# Nanobody swaps against interleukin-1 beta

The target is interleukin-1 beta from Trichosurus vulpecula.

Target sequence: IYESDSSFRLVSSQDCTIQDINQKCLALSKASELRALHLNGRNISQQVIFSMKYLLGDIGSQKTHVVLCIKKNNLYLSCVRRGEKPILQLEQIANFPSINVEKRFIFNKVEINNTTEFESAEYPNWYISTSQMDEQPVFLGNIRGGKDITDFILADF

Starting nanobody, numbered sequentially along the chain: EVQLVESGGGLVQPGGSLRLSCAASGFTIPDNSMSWVRQAPGKGLEWIGTIEFSGTYHYNPSLKSLVTISRDNSKNTLYLQMNSLRAEDTATYYCAAIVKRPNRRFVMLHTYWGQGTTVTVSS

In silico complex, binder last:
Amino acid sequence: IYESDSSFRLVSSQDCTIQDINQKCLALSKASELRALHLNGRNISQQVIFSMKYLLGDIGSQKTHVVLCIKKNNLYLSCVRRGEKPILQLEQIANFPSINVEKRFIFNKVEINNTTEFESAEYPNWYISTSQMDEQPVFLGNIRGGKDITDFILADF
Amino acid sequence: EVQLVESGGGLVQPGGSLRLSCAASGFTIPDNSMSWVRQAPGKGLEWIGTIEFSGTYHYNPSLKSLVTISRDNSKNTLYLQMNSLRAEDTATYYCAAIVKRPNRRFVMLHTYWGQGTTVTVSS
Repeated sequence: IYESDSSFRLVSSQDCTIQDINQKCLALSKASELRALHLNGRNISQQVIFSMKYLLGDIGSQKTHVVLCIKKNNLYLSCVRRGEKPILQLEQIANFPSINVEKRFIFNKVEINNTTEFESAEYPNWYISTSQMDEQPVFLGNIRGGKDITDFILADF
Repeated sequence: EVQLVESGGGLVQPGGSLRLSCAASGFTIPDNSMSWVRQAPGKGLEWIGTIEFSGTYHYNPSLKSLVTISRDNSKNTLYLQMNSLRAEDTATYYCAAIVKRPNRRFVMLHTYWGQGTTVTVSS
């Protein structure tokens, strides 16, 4: 009756940058595709700034629920089914709702030591992932501890 | 470890008043975002109000005239004052926090919930 009925509500936000544990930054290569790549001091400004939006809505779970917005572009990371697998996509939303936030936008932020994983709330056990290879798309993967990277380092902006 | 413990619920007559408390441990209330929410039986969550990190208060417009959120920093306790209670205010009331935790590169934010305290408004 209430799959979205826990009524997730946005209550706080925090600006940050996100790098994978191999120190690849996240940047838009074109308006619609987020990629992970090594940047240096000359071009570090190409990395996107996220507005990480914190939600309340799952009483007693002790999970930390977030929405990830690429701040400059109002692009929201979203998990949707494409065929038999969930995929990560970006949605441009001018007036993101502060109430009844849809589950496709929600990630469970999980901290392990000094790193962070982002699990899709809609698709359990699917995580924001990057490739070992440079300049590849950020994607949803369902394997932790494999060759793909699911651990990230956050920094204040 | 962070804990939130609500208290002060119980049976109250229509038209009555009640003050709920949320005792916090493991962090200090002034430095963190604090919220009250409620859930009536069989219903979804209804947000009551939030004290933001800045110290600014925000209330659900539909409840603003009926509730007041306050805090006592010396007791590390958040309060919800409710007046002119009606049957539809019957609910479990929860305290929630978004708490800053130290990290080497980033002020990490974590969500915590209390166990809830039940308010029943009935004749």

All structures and binding outcomes here are computed predictions rather than measurements.

## CDR3 and the target's strands

Q: The binder swaps Ser33Ile in CDR1 and Met108Ser and Thr111Gln in CDR3 come together. Ser33 grazes target Ser12, Met108 rests on target Glu111, and Thr111's backbone hydrogen-bonds to target Thr64. Do they make the nanobody bind better?

A: Yes, predicted binding goes up, and this becomes the running best. Ile33 packs against target Ser12, Ser108 hydrogen-bonds to target Lys109 and Glu111, and Gln111 adds contacts with target Leu56 and the Lys63 backbone. A small hydroxyl plausibly suits that charged pair, though no swap can be credited alone.

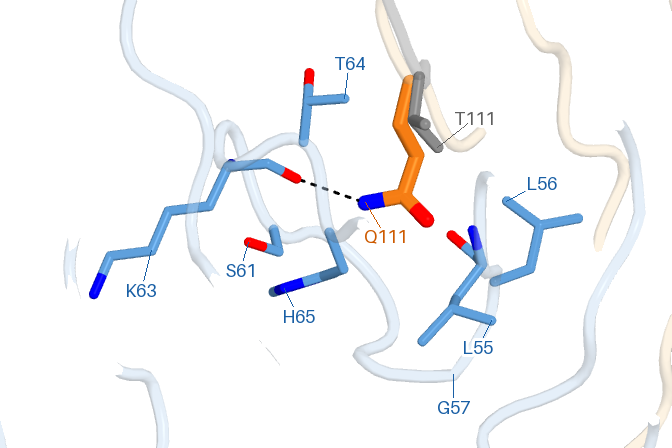
Thr111Gln, with the old side chain gray, the new one orange, and target residues including Leu56, Lys63 and Thr64 blue. Here and below, any dashes link polar atoms that lie close in one sampled model; the description keeps to bonds found in a majority of the models.

Q: Can Arg105Thr, Phe106Asn and Gln111Ser be regarded as beneficial? Arg105 pairs backbones with target Asp156, Phe106 covers target Gln14, Cys16 and Leu154 through Asp156, and Gln111 leans on target Leu56.

A: No, together they are predicted to be inconsequential, so the running best stays. The pose shifts, and Thr105, Asn106 and Ser111 hydrogen-bond to the target's Asn114, Leu154 backbone and Thr64, respectively. These bonds may offset the lost packing.

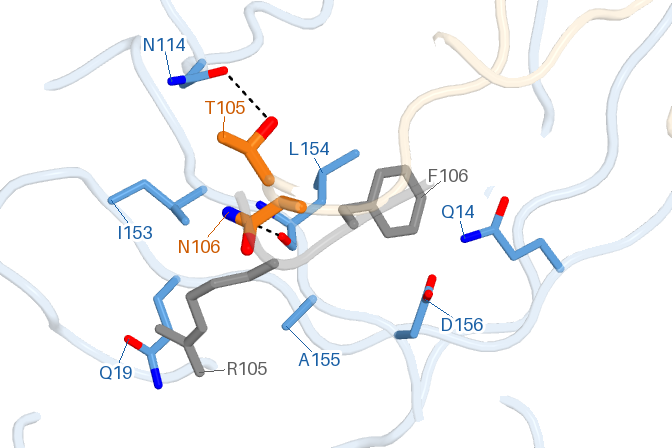
Phe106Asn and Arg105Thr beside target Asn114, Leu154 and Asp156.

Q: Phe106Tyr, His110Arg and Gln111Asn alter that same phenyl ring, a histidine bonded to target Glu111, and the glutamine on target Leu56. Is this candidate better, worse or the same as the running best?

A: Worse, by prediction. Tyr106 hydrogen-bonds to target Glu111 and Thr116 but leaves target Gln14 and Cys16. Arg110 moves to target Gln62, and Asn111 loses target Leu56. The added hydroxyl may draw the ring out of its seat.

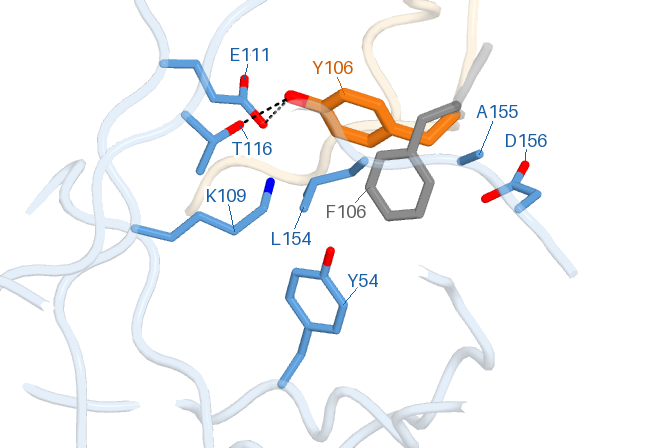
Phe106Tyr beside target Glu111, Thr116 and Leu154.

Q: Is binding preserved with Asn103Tyr, Phe106Ser and Leu109Val? Asn103 brushes target Asn114, Phe106 spans the patch around target Leu154, and Leu109 lies against target Tyr54.

A: No, predicted binding is reduced. In a shifted pose, Tyr103 reaches target Glu111 and Asn114, and Val109 keeps target Tyr54. Ser106 holds only target Leu154 and Asp156, and the new contacts perhaps fail to make up for the missing ring.

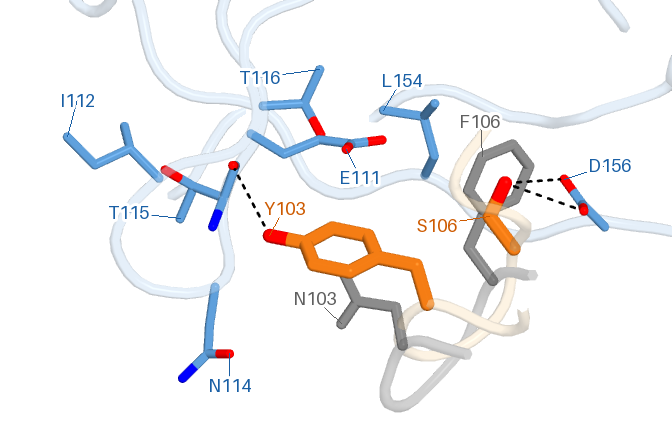
Phe106Ser and Asn103Tyr beside target Glu111, Asn114 and Asp156.

Q: Any binding benefit from Ile98Leu, Val107Thr and Gln111Tyr? Ile98 touches target Val11 and Leu56, Val107's backbone bonds to target Gln14 and Asp156, and Gln111 meets target Leu56, Lys63 and Thr64.

A: Yes, a predicted benefit, and all three carry forward. Leu98 settles on target Tyr54, Thr107 adds a hydrogen bond to target Asp156, and Tyr111 covers target Val11, Leu55 and Leu56. Threonine keeps valine's branched shape while offering a hydroxyl, which may help alongside the new nonpolar packing.

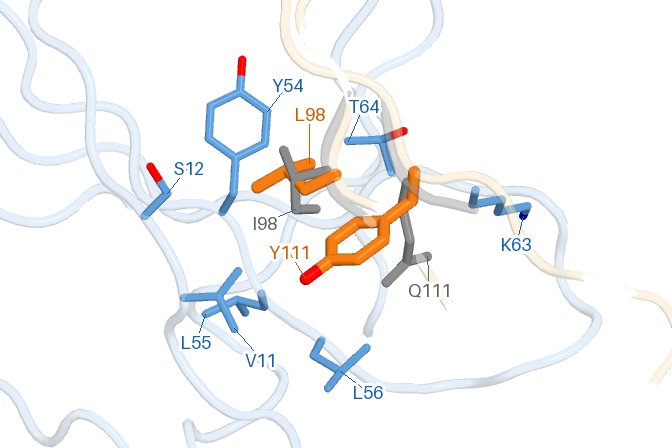
Gln111Tyr and Ile98Leu beside target Val11, Tyr54 and Leu56.

Q: Phe106Leu, Ser108Gln and His110Lys replace the ring, which now also reaches target Met52, and the hydrogen-bond partners of target Lys109 and Glu111. Do they improve binding?

A: No, predicted binding is far worse. Leu106 retains only target Leu154 and Ala155, Gln108 bonds to target Lys109 and Thr116, and Lys110 merely skims target Thr64. Binder Arg105 loses its backbone pairing with target Asp156, suggesting a loosened loop.

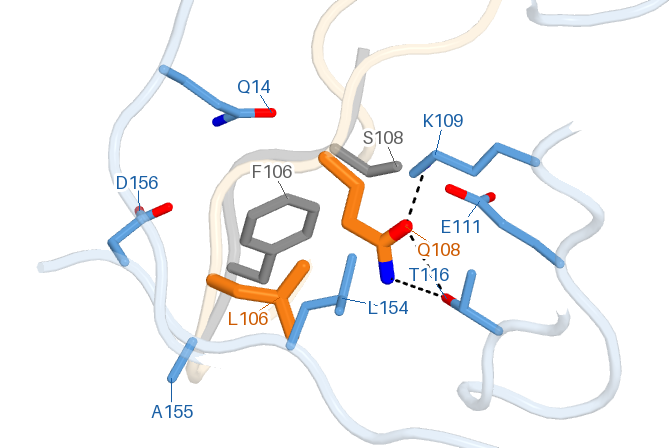
Phe106Leu and Ser108Gln beside target Lys109, Thr116 and Leu154.

## CDR1 and CDR2

Q: Can Pro30Ser, Phe53Ala and Tyr57Ile be considered beneficial? Phe53 grazes target Ser12, while the other two make no lasting contact.

A: No, they are predicted to make little difference and are not kept. None of the new residues contacts the target steadily, so these positions probably contribute little.

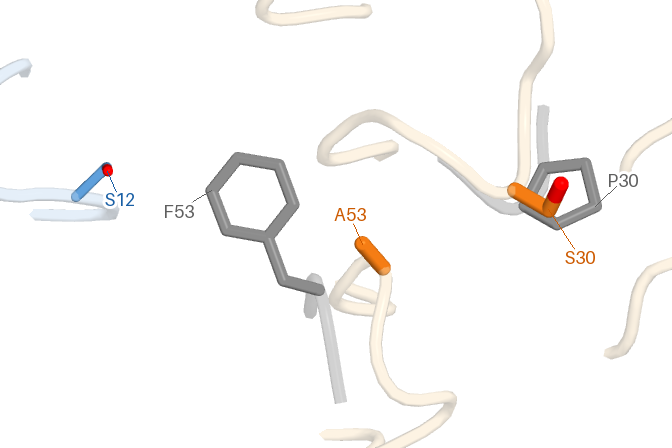
Phe53Ala and Pro30Ser shown with target Ser12.

## CDR3 around target Tyr54, Lys109 and Glu111

Q: How does a candidate with Ala96Leu, Phe106Trp and Ser108Gly compare with the running best? Ala96 just reaches target Leu56, Phe106 covers the patch including target Cys16 and Met52, and Ser108 bonds to target Lys109.

A: It is predicted to be far worse. Leu96 packs against target Leu56, but Trp106 turns toward target Glu111 and Asn114, and Gly108 loses the hydrogen bond. The larger ring may not fit phenylalanine's place, and glycine may slacken the loop.

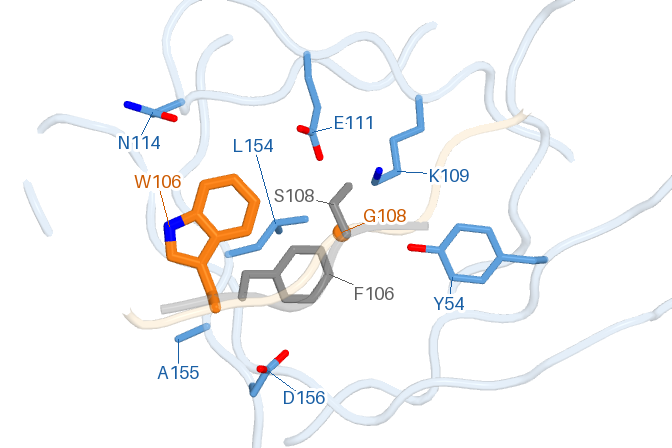
Phe106Trp and Ser108Gly beside target Lys109, Glu111 and Asn114.

Q: Is binding preserved with Ser108Gln, His110Trp and Tyr111Trp? Ser108 bonds to target Lys109, His110 bonds to target Glu111, and Tyr111 lies across target Val11, Leu55 and Leu56.

A: No, modelled binding falls. Gln108 bonds to target Lys109 and Thr116, Trp110 touches target Glu111 without a hydrogen bond, and Trp111 extends to target Gly57 and Gln62. The pose shifts and binder Arg105 lets go of target Ala155 and Asp156, possibly because of the added bulk.

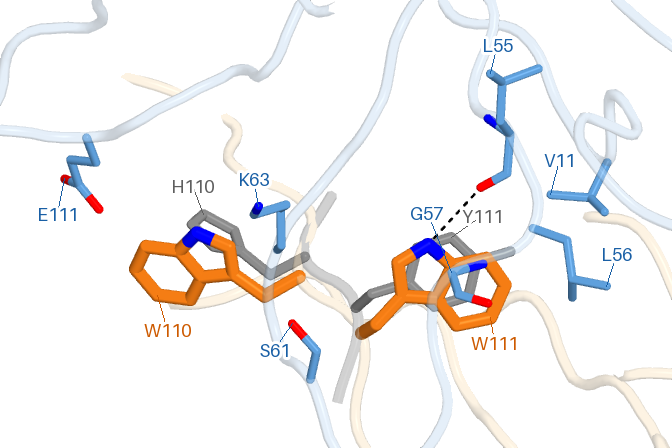
Tyr111Trp and His110Trp beside target Val11, Leu56 and Glu111.

Q: Any benefit from Phe53Ala, Leu109Arg and His110Lys? Phe53 brushes target Ser12, and His110 bonds to target Glu111. Leu109 rests on target Tyr54, its backbone bonding to that residue and target Lys109.

A: Yes, a predicted benefit, giving a new running best. Arg109 keeps leucine's contacts, as its long aliphatic stem presumably allows. Ala53 has no steady partner, and Lys110 only skims target Thr64. The contacts do not explain the gain.

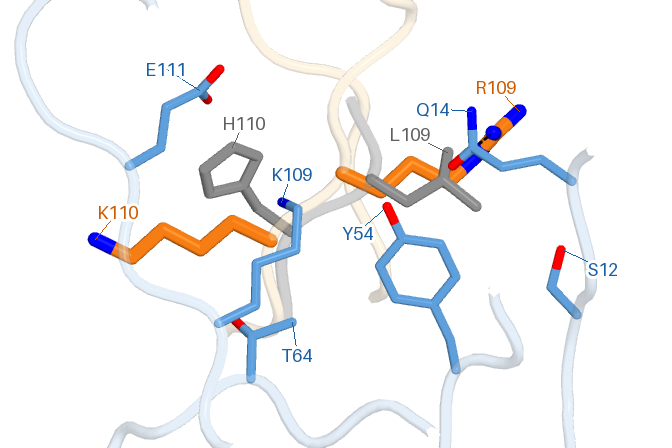
Leu109Arg and His110Lys beside target Tyr54, Thr64 and Lys109.

Q: Do Leu98Ser, Ser108Val and Arg109Val make the nanobody bind better? Leu98 and Arg109 both press on target Tyr54, while Ser108 bonds to target Lys109 and Glu111.

A: No, predicted binding is far worse. The nanobody cannot be placed reliably, so its new contacts are unknown. Shortening both side chains on target Tyr54 while removing the serine hydroxyl may strip away too much support.

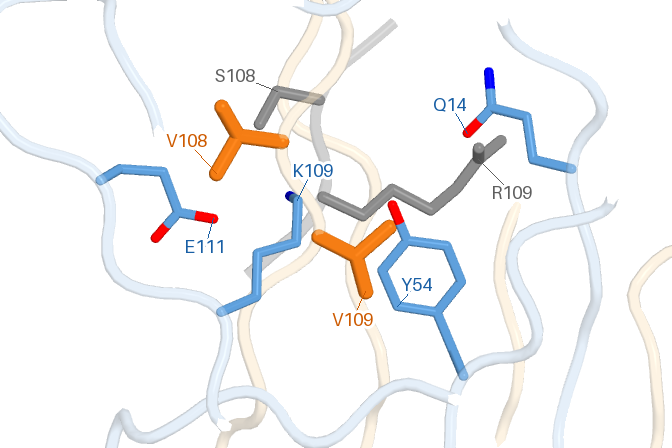
Arg109Val and Ser108Val shown with target Tyr54, Lys109 and Glu111.

## CDR2 and CDR3 across the target's face

Q: Can His58Asp, Asn103Gly and Tyr111Gln be regarded as beneficial? His58 in CDR2 has no steady contact, Asn103 meets target Glu111 and Asn114, and Tyr111 packs against target Leu55, Leu56 and Thr64.

A: Yes, though the predicted benefit is slight, and all three carry forward. Binder Asp58 grazes target Arg9, Gly103 makes no lasting contact, and Gln111 keeps just the backbone bond to target Thr64. Weak attraction between aspartate and arginine may help, but the contacts offer no clear explanation.

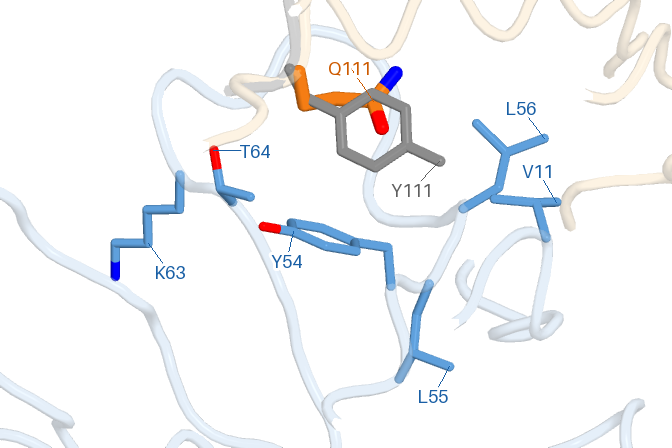
Tyr111Gln beside target Leu55, Leu56 and Thr64.

Q: Is a candidate with Thr107Pro, Ser108Leu and Lys110Arg better, worse or the same? Thr107's backbone bonds to target Gln14 and Asp156, Ser108 bonds to target Lys109 and Glu111, and Lys110 skims target Thr64.

A: Worse, in the prediction. Pro107 loses the bond to target Asp156, Leu108 trades hydrogen bonds for packing against target Glu111 and Leu154, and Arg110 changes little. Proline's lack of a backbone NH and leucine's lack of a polar group are both plausible causes.

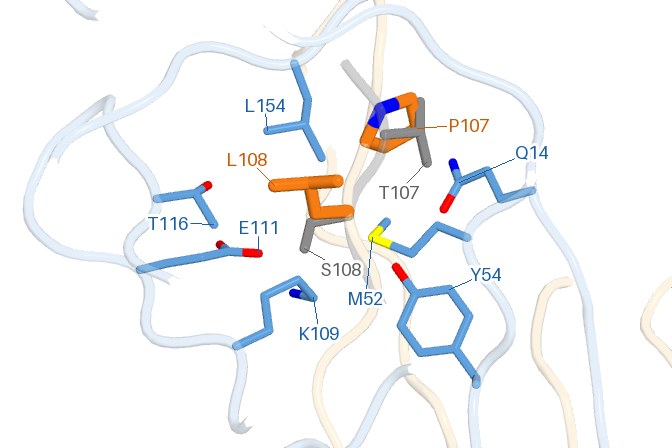
Ser108Leu and Thr107Pro beside target Gln14, Lys109 and Glu111.

Q: Is binding preserved with Thr50Ile, Phe106Leu and Arg109Ile? Thr50 in CDR2 brushes target Val11, Phe106 fills its patch by target Cys16 and Met52, and Arg109's backbone bonds to target Tyr54 and Lys109.

A: No, it is predicted to drop. Ile50 reaches target Arg9, but Leu106 misses target Cys16 and Met52. Ile109 touches target Gln14 and Tyr54 without the backbone bonds. Leucine's shorter reach and those lost bonds may share the blame.

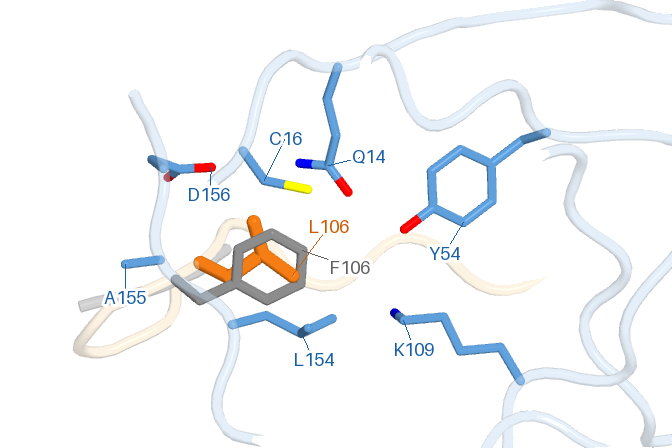
Phe106Leu beside target Gln14, Cys16 and Leu154.

Q: Any benefit from Asp58Asn, Thr107Pro and Arg109Leu? Binder Asp58 grazes target Arg9, Thr107 bonds to target Gln14 and Asp156, and Arg109 bonds to target Tyr54 and Lys109.

A: None, the set is a large predicted liability. Asn58 has no steady contact, Pro107 touches the same partners without hydrogen bonds, and Leu109 stays on target Tyr54 while bonding to target Thr64. Leucine served here in earlier running bests, so proline is the likelier culprit, though it is never tested alone.

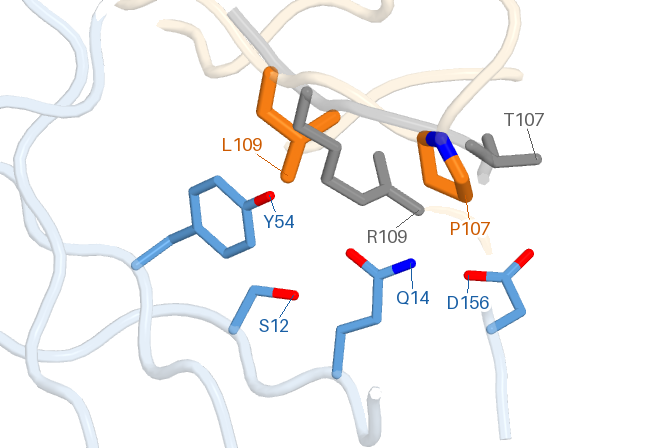
Arg109Leu and Thr107Pro beside target Gln14, Tyr54 and Asp156.

## The whole interface

The overall best carries Ser33Ile, Phe53Ala, His58Asp, Ile98Leu, Asn103Gly, Val107Thr, Met108Ser, Leu109Arg, His110Lys and Thr111Gln. It is predicted to bind far better than the start, with a confidently modelled interface.

Its sequence: EVQLVESGGGLVQPGGSLRLSCAASGFTIPDNIMSWVRQAPGKGLEWIGTIEASGTYDYNPSLKSLVTISRDNSKNTLYLQMNSLRAEDTATYYCAALVKRPGRRFTSRKQYWGQGTTVTVSS

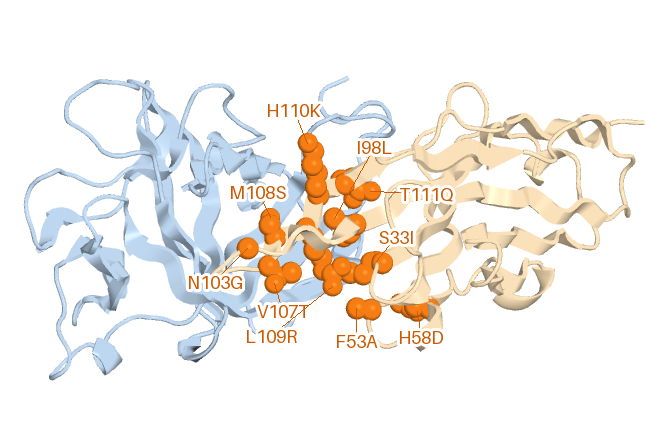
The final complex, with the target pale blue, the binder pale orange, and side chains that differ from the start as orange spheres.

The predictions favor a CDR3 held by backbone hydrogen bonds from binder positions 105, 107, 109 and 111. They favor phenylalanine at 106 to span target Cys16, Met52 and Leu154, threonine at 107, and a small polar serine at 108 beside target Lys109 and Glu111. Binder Leu98 and Arg109 supply packing against target Tyr54, while binder position 111 accepts glutamine or tyrosine. The unchanged, largely nonpolar framework group of Val37, Gln39, Leu45, Tyr94 and Trp113 gathers around target Ile59.

Because swaps come in groups, single-residue lessons remain inferences. The predictions argue against proline at binder 107, glycine or larger side chains in place of Ser108, and valine or isoleucine at binder 109. They also favor leaving Phe106 alone, since candidates that replace it at best break even.